The target is the FAD assembly factor SdhE from a Gammaproteobacteria bacterium, possibly a single domain of it: MSSPAAEYSELKWRCRRGMLELDILLNDYLDRHYATMSHEQGALFSEVLDYPDQVLLDLLLGNMQSSDVRVNSMITEIQKINQP

The starting binder is a nanobody of 125 residues: QVQLVESGGGLVQTGGSLRLSCAASGRTFSIVLMGWFRQAPGKEREFVSSILIRRGTEFYANSVKGRFTISRDNAKNTVYLQMNSLKAEDTAVYYCAATVRSPGASPGEREYHYWGQGTQVTVSS

Co-folded model of the target and the binder:
């Protein structure tokens, strides 16, 4: 992995999907968790950010599940930011 | 452009199995996601399953998880849907769909860019 500052900036930039709901959820999740993410969690988040927007949206809306339980767990954590 | 052709539909009894195939042709290198939808008469088309072509990560609607398995053969540009433990409510026309990577595509738009003609699956009790 590159330096922590470069990694954060790359992930932050990738959170910008052009859909307000996705942008808010992804950006807030990253900012709340980045300082404590393990390398494994960061790699998983990077993988999730590579998903097409319709897949990511359907996961977040509960319309589908992944075969990878780690992805499902992360999606659940991202969903929790709906609570102020 | 991409063309999708489904096959493998038919009549099967409750508890039975079928395997659907979707062969892609054309500019298949651009495909990033392939999946299956279904539509029963009088109902809206609904998501069934999809797979990311490069990573192989699979996704399932809650109603089919544990019974259906999606898989791919990248050498043949084909995805499969293995449907086990079939129920009457699985009766529908099943459509293959694909999403392609396209420069300049609007971020945040949700779309499957290409669709097959559909294949009928009928589960009799």
């Amino acid at each position: 992995m590159s330096s922590p500052a470069a990694e954060y900036s790359e992930l932050k930039w990738r959170c910008r999907r052009g859909m307000l709901e996705l942008d808010i959820l992804l950006n807030d999740y990253l900012d709340r968790h980045y300082a404590t993410m393990s390398h494994e969690q960061g790699a998983l988040f990077s993988e999730v950010l590579d998903y097409p927007d319709q897949v990511l949206l359907d996961l977040l809306l509960g319309n589908m599940q992944s075969s990878d339980v780690r992805v499902n767990s992360m999606i659940t954590e991202i969903q929790k930011i709906n609570q102020p | 452009q991409v063309q999708l052709v489904e096959s493998g539909g038919g009549l099967v009894q409750t508890g039975g199995s079928l395997r659907l195939s979707c062969a892609a042709s054309g500019r298949t290198f651009s495909i990033v996601l392939m999946g299956w939808f279904r539509q029963a008469p009088g109902k809206e088309r609904e998501f069934v399953s999809s797979i990311l072509i490069r990573r192989g990560t699979e996704f399932y609607a809650n109603s089919v998880k544990g019974r259906f398995t999606i898989s791919r053969d990248n050498a043949k540009n084909t995805v499969y849907l293995q449907m086990n433990s079939l129920k009457a409510e699985d009766t529908a026309v099943y459509y293959c769909a694909a999403t392609v990577r396209s420069p300049g595509a609007s971020p945040g738009e949700r779309e499957y860019h290409y669709w097959g003609q559909g294949t009928q699956v009928t589960v009799s009790s």

The site comprises the target's helical residues E47, D50, Q54, V55 and L59, together with loop residues Y51, P52 and G62 through D68. Numbering runs sequentially along each chain and follows no antibody scheme. All structures and binding effects described here are computed, and none has been measured.

At the start, the binder's CDR2 faces the target's acidic pair E47 and D50, the neighbouring Y51 and P52, and a largely nonpolar surface extending to M64. The binder's CDR1 and CDR3 meet target Q54, while its framework lies along target M64 and Q65. Each step makes one edit to the working design, the best so far, and is judged against it.

The first edit, R to K at position 55 in CDR2, is predicted to be neutral. Arginine forms salt bridges with target E47 and D50, whereas lysine keeps only the bridge and packing with E47. Hydrogen bonds from binder T99 and E111 to target Q54 also disappear. A long side chain lying against E47 seems sufficient to match the start, which remains the working design.

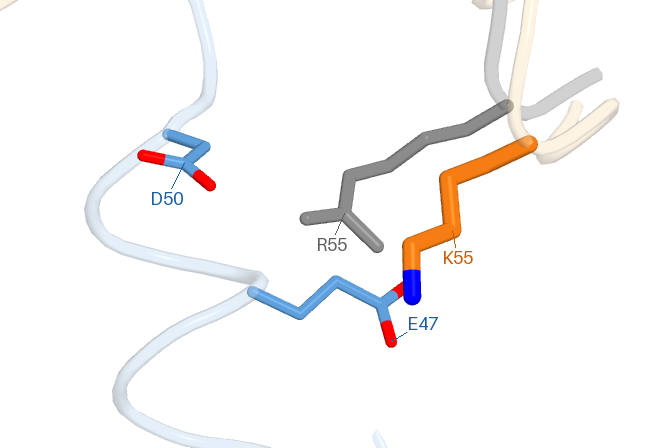
R to K at position 55 beside target E47 and D50, with the old side chain in gray, the new one in orange and target residues in blue. Throughout, dashed lines are the polar contacts of just the one model drawn; only those that persist from model to model count as bonds in the text.

Changing F to Q at position 59, also in CDR2, is predicted to destabilize the complex greatly. The phenyl ring rests among target Y51, V55, L59, M64 and S66. With glutamine, no reliable binding arrangement emerges, plausibly because a flexible, polar amide is a poor replacement for a flat hydrocarbon ring on this surface.

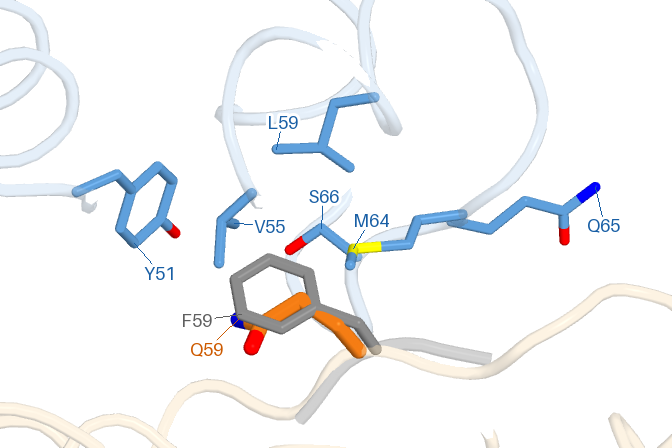
F to Q at position 59, with target Y51, V55, L59 and M64 through S66.

With R to Y at position 55, predicted binding is stronger. The salt bridges give way to a ring that lies against both target E47 and D50 and hydrogen bonds to D50, and nearby binder T57 gains a hydrogen bond to E47. Tyrosine probably suits this acidic pair by covering their side chains while offering a hydroxyl to a carboxylate. Y55 enters the working design.

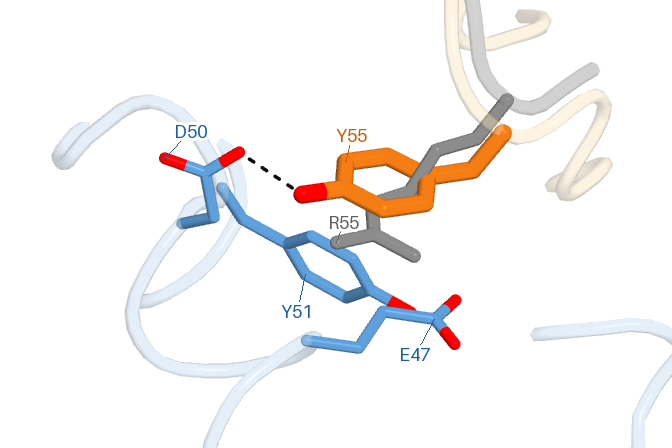
R to Y at position 55, with target E47, D50 and Y51.

The next step, Y to H at position 55, is expected to hurt considerably. Histidine leans on target Y51, giving up the contacts with E47 and D50, and a new backbone hydrogen bond from binder E58 to target S67 does not compensate. The smaller ring may be too short to reach the acidic pair.

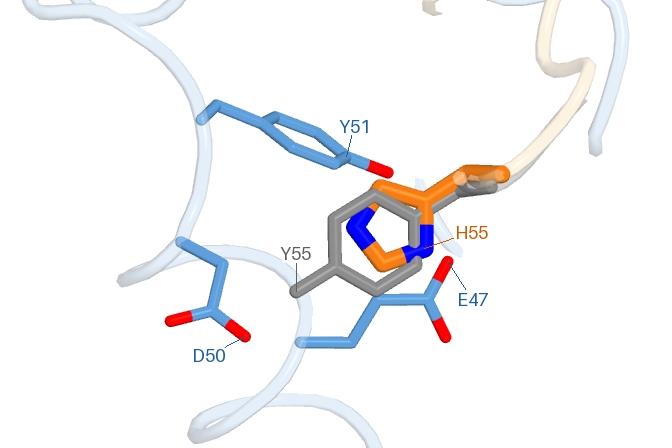
Y to H at position 55, with target E47, D50 and Y51.

The edit F to Y at position 59 is predicted to be strongly deleterious. Although it adds only a hydroxyl, the binder can no longer be placed with confidence. The pocket around target V55, L59 and M64 may lack either room for that group or a partner to repay its loss of water.

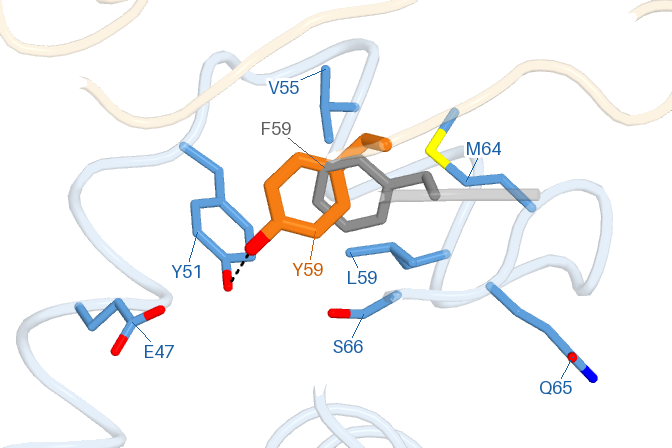
F to Y at position 59, with target residues including Y51, V55, L59 and M64.

In CDR3, E to L at position 111 makes predicted binding much weaker. Glutamate only grazes target Q54 in the working design, while leucine sits firmly against it, so the contacts do not explain the loss. A nonpolar group may be ill suited to this polar spot.

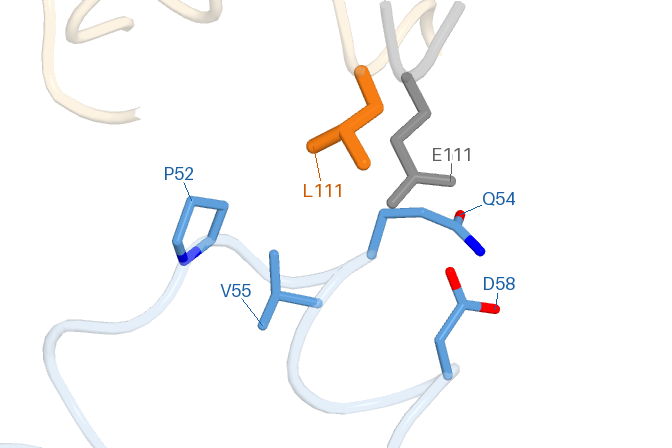
E to L at position 111, with target P52, Q54, V55 and D58.

An edit of T to I at position 57 in CDR2 is expected to hurt. Threonine hydrogen bonds to target E47, whereas isoleucine merely brushes E47, Y51 and S66 through D68, although binder E58 gains a backbone hydrogen bond to S67. The larger, nonpolar side chain probably fits these mostly polar surroundings less well.

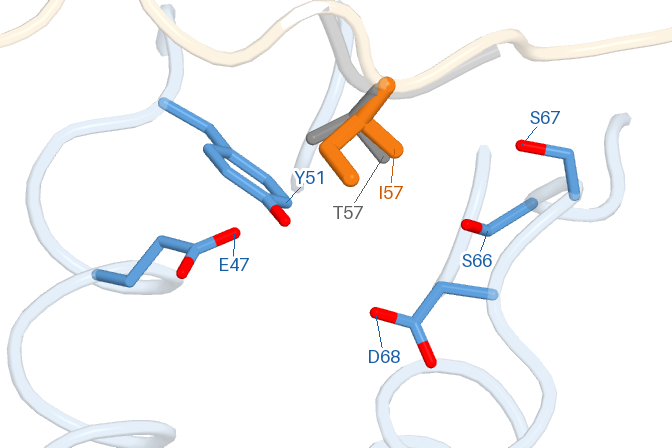
T to I at position 57, with target E47, Y51 and S66 through D68.

In CDR1, L to Q at position 33 is predicted to destabilize the complex substantially. Leucine sits against target V55, and glutamine trades that contact for one with P52. The likely cost is the loss of a hydrophobic pairing, since neither valine nor proline offers an amide a side-chain hydrogen bond.

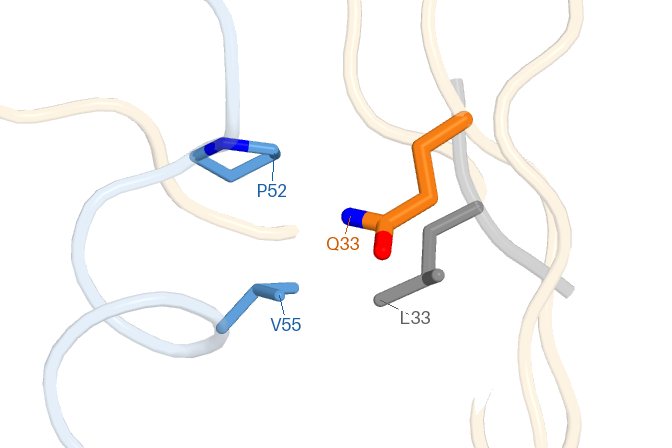
L to Q at position 33, with target P52 and V55.

Predicted binding is far weaker after L to N at position 52 in CDR2. Leucine covers the rings of target Y51 and P52, and the asparagine variant yields no dependable model of the complex. The two side chains have similar shapes, which suggests that nonpolar character matters here.

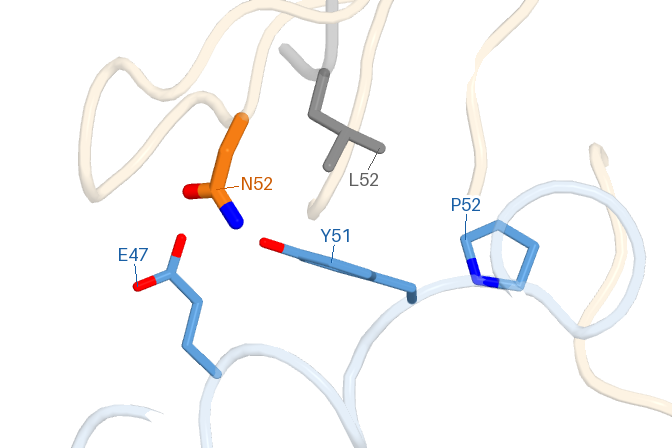
L to N at position 52, with target E47, Y51 and P52.

Changing Y to D at position 55 is predicted to be highly deleterious. The packing on target E47 and D50 and the hydrogen bond to D50 vanish, leaving a carboxylate close to that of E47. Binder T57 also loses its bond to E47, while binder E58 gains a backbone bond to target S67. Charge repulsion probably compounds the lack of reach.

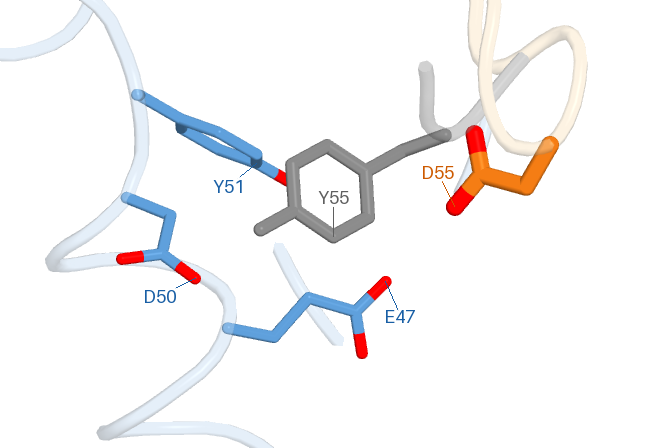
Y to D at position 55, with target E47, D50 and Y51.

The edit L to R at position 33 is expected to hurt severely. In place of the leucine contact with target V55, there is no trustworthy bound arrangement at all. Together with glutamine, this suggests that the position needs a compact hydrophobic side chain.

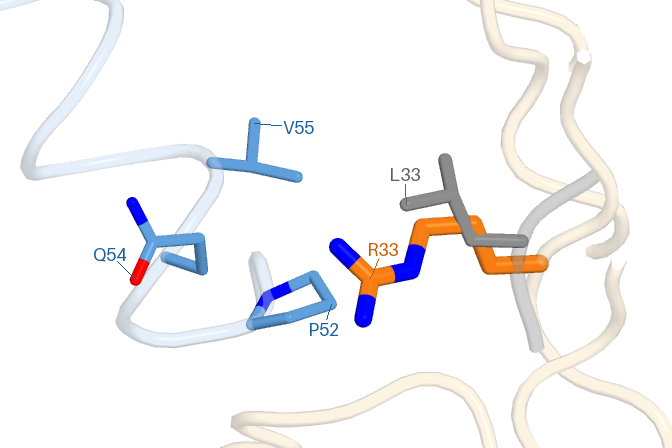
L to R at position 33, with target P52, Q54 and V55.

With F to P at position 59, predicted binding is much weaker, and the binder's placement becomes uncertain. Proline is nonpolar but presumably too short to span the surface from target Y51 to M64 as phenylalanine does. It may also distort the backbone between binder E58 and Y60, both of which hydrogen bond to the target through their main chains.

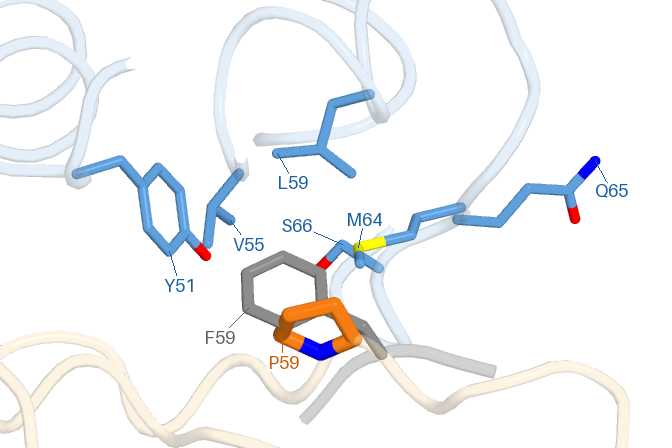
F to P at position 59, with target Y51, V55, L59 and M64 through S66.

At the same position 59, F to N is predicted to destabilize the complex sharply. Again no convincing complex is modelled. Short and polar, asparagine would leave target V55, L59 and M64 poorly covered, consistent with a pocket that selects for both size and hydrophobicity.

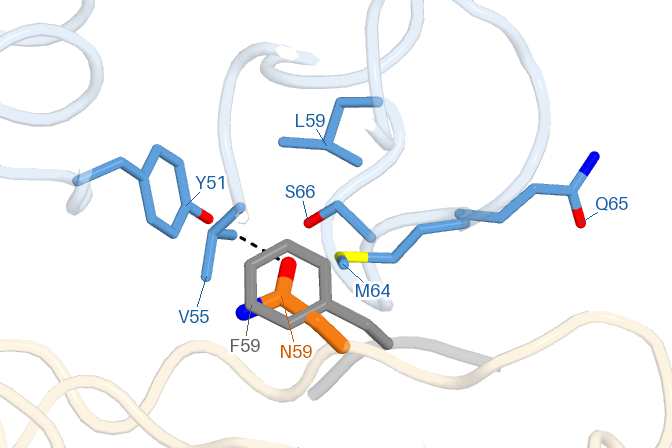
F to N at position 59, with target Y51, V55, L59 and M64 through S66.

The edit L to W at position 52 is predicted to be strongly deleterious. Leucine's fit against target Y51 and P52 is not replaced by any well-defined arrangement. Tryptophan is hydrophobic but much bulkier, so this result and the asparagine one suggest limits on size as well as polarity.

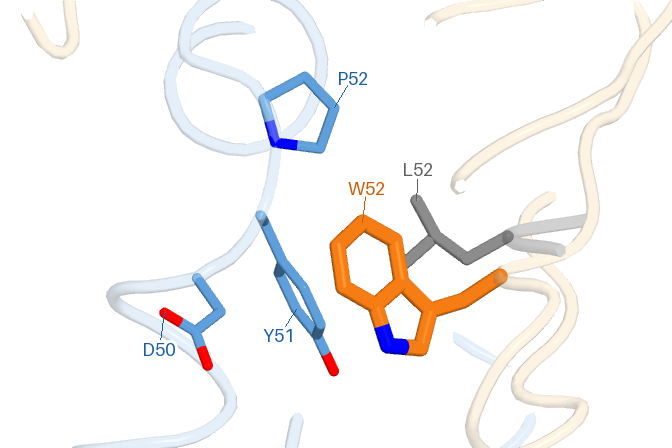
L to W at position 52, with target D50, Y51 and P52.

Changing E to D at position 111 is predicted to be beneficial. Both side chains make only glancing contact with target Q54, so the contacts leave the gain unexplained. Given the leucine result, a short polar or acidic residue may suit the CDR3 loop. D111 joins Y55 in the working design.

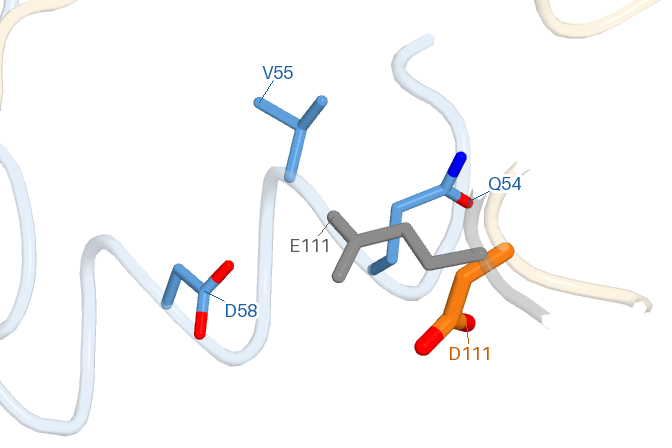
E to D at position 111, with target Q54, V55 and D58.

Predicted binding becomes far weaker with T to Y at position 57. In the current model, threonine only skims target E47, Y51, S66 and D68. Tyrosine hydrogen bonds to E47 and presses on Y51, and binder L33 and Y112 gain contact with target Q54, but binder R110 loses a salt bridge to target D53. A bond to E47 is evidently not enough. As with isoleucine, added bulk may be the problem, here perhaps shifting the whole binder.

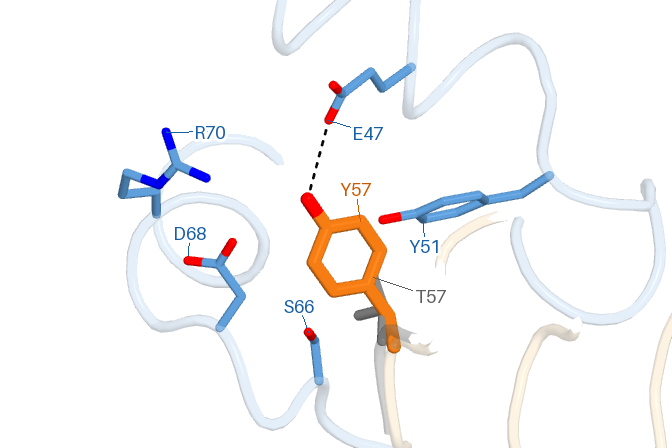
T to Y at position 57, with target E47, Y51, S66, D68 and R70.

The edit E to W at position 58 in CDR2 is predicted to stabilize the complex. Tryptophan keeps the packing and main-chain pairing with target S67 and adds a further backbone hydrogen bond to it. Binder F59 and Y60 now rest against target Q65, with Y60 gaining a hydrogen bond there. The extra S67 bond also appears in less favorable variants, so the benefit more plausibly reflects closer seating along this whole target loop. W58 is carried forward.

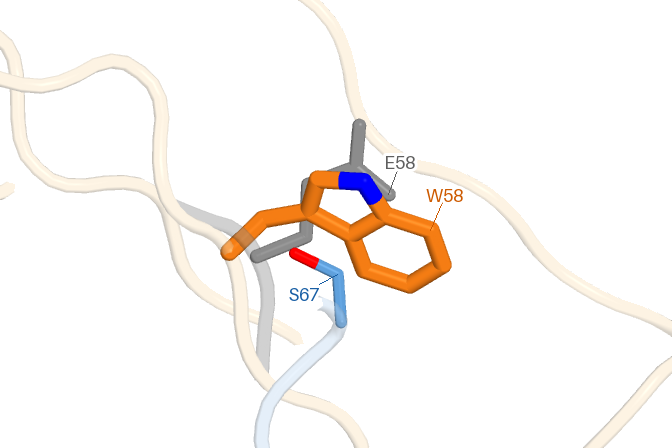
E to W at position 58, with target S67.

The best design overall thus combines R to Y at position 55, E to W at position 58 and E to D at position 111. Its interface is modelled with confidence, and its predicted binding is much stronger than that of the starting nanobody.

Its sequence is: QVQLVESGGGLVQTGGSLRLSCAASGRTFSIVLMGWFRQAPGKEREFVSSILIRYGTWFYANSVKGRFTISRDNAKNTVYLQMNSLKAEDTAVYYCAATVRSPGASPGERDYHYWGQGTQVTVSS

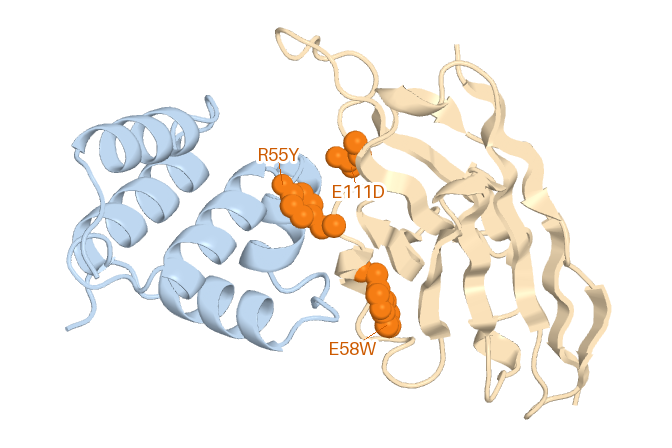
The final complex, with the target in pale blue, the binder in pale orange and the side chains that differ from the start as orange spheres.

Against this target, the predictions favor a closely fitted hydrophobic centre. Binder F59 fills the surface formed by target Y51, V55, L59 and M64, flanked by binder L33 on target V55 and binder L52 on target Y51. Every replacement tried at these positions is predicted to weaken binding greatly, so phenylalanine and the leucines are best kept, avoiding polar groups, extra bulk at 52 and proline at 59.

At the target's acidic edge, the predictions favor a long side chain at binder position 55 that lies against E47, with tyrosine ahead of arginine or lysine, and they disfavor histidine and aspartate. Binder position 57 does best with the small, polar threonine. Along the target loop from Q65 to S67, the favored design pairs backbones through binder W58 and Y60, supported by a hydrogen bond from binder N62 to Q65, although positions 60 and 62 are untested. Beside target Q54, binder position 111 favors aspartate over glutamate, and leucine is to be avoided despite its closer contact.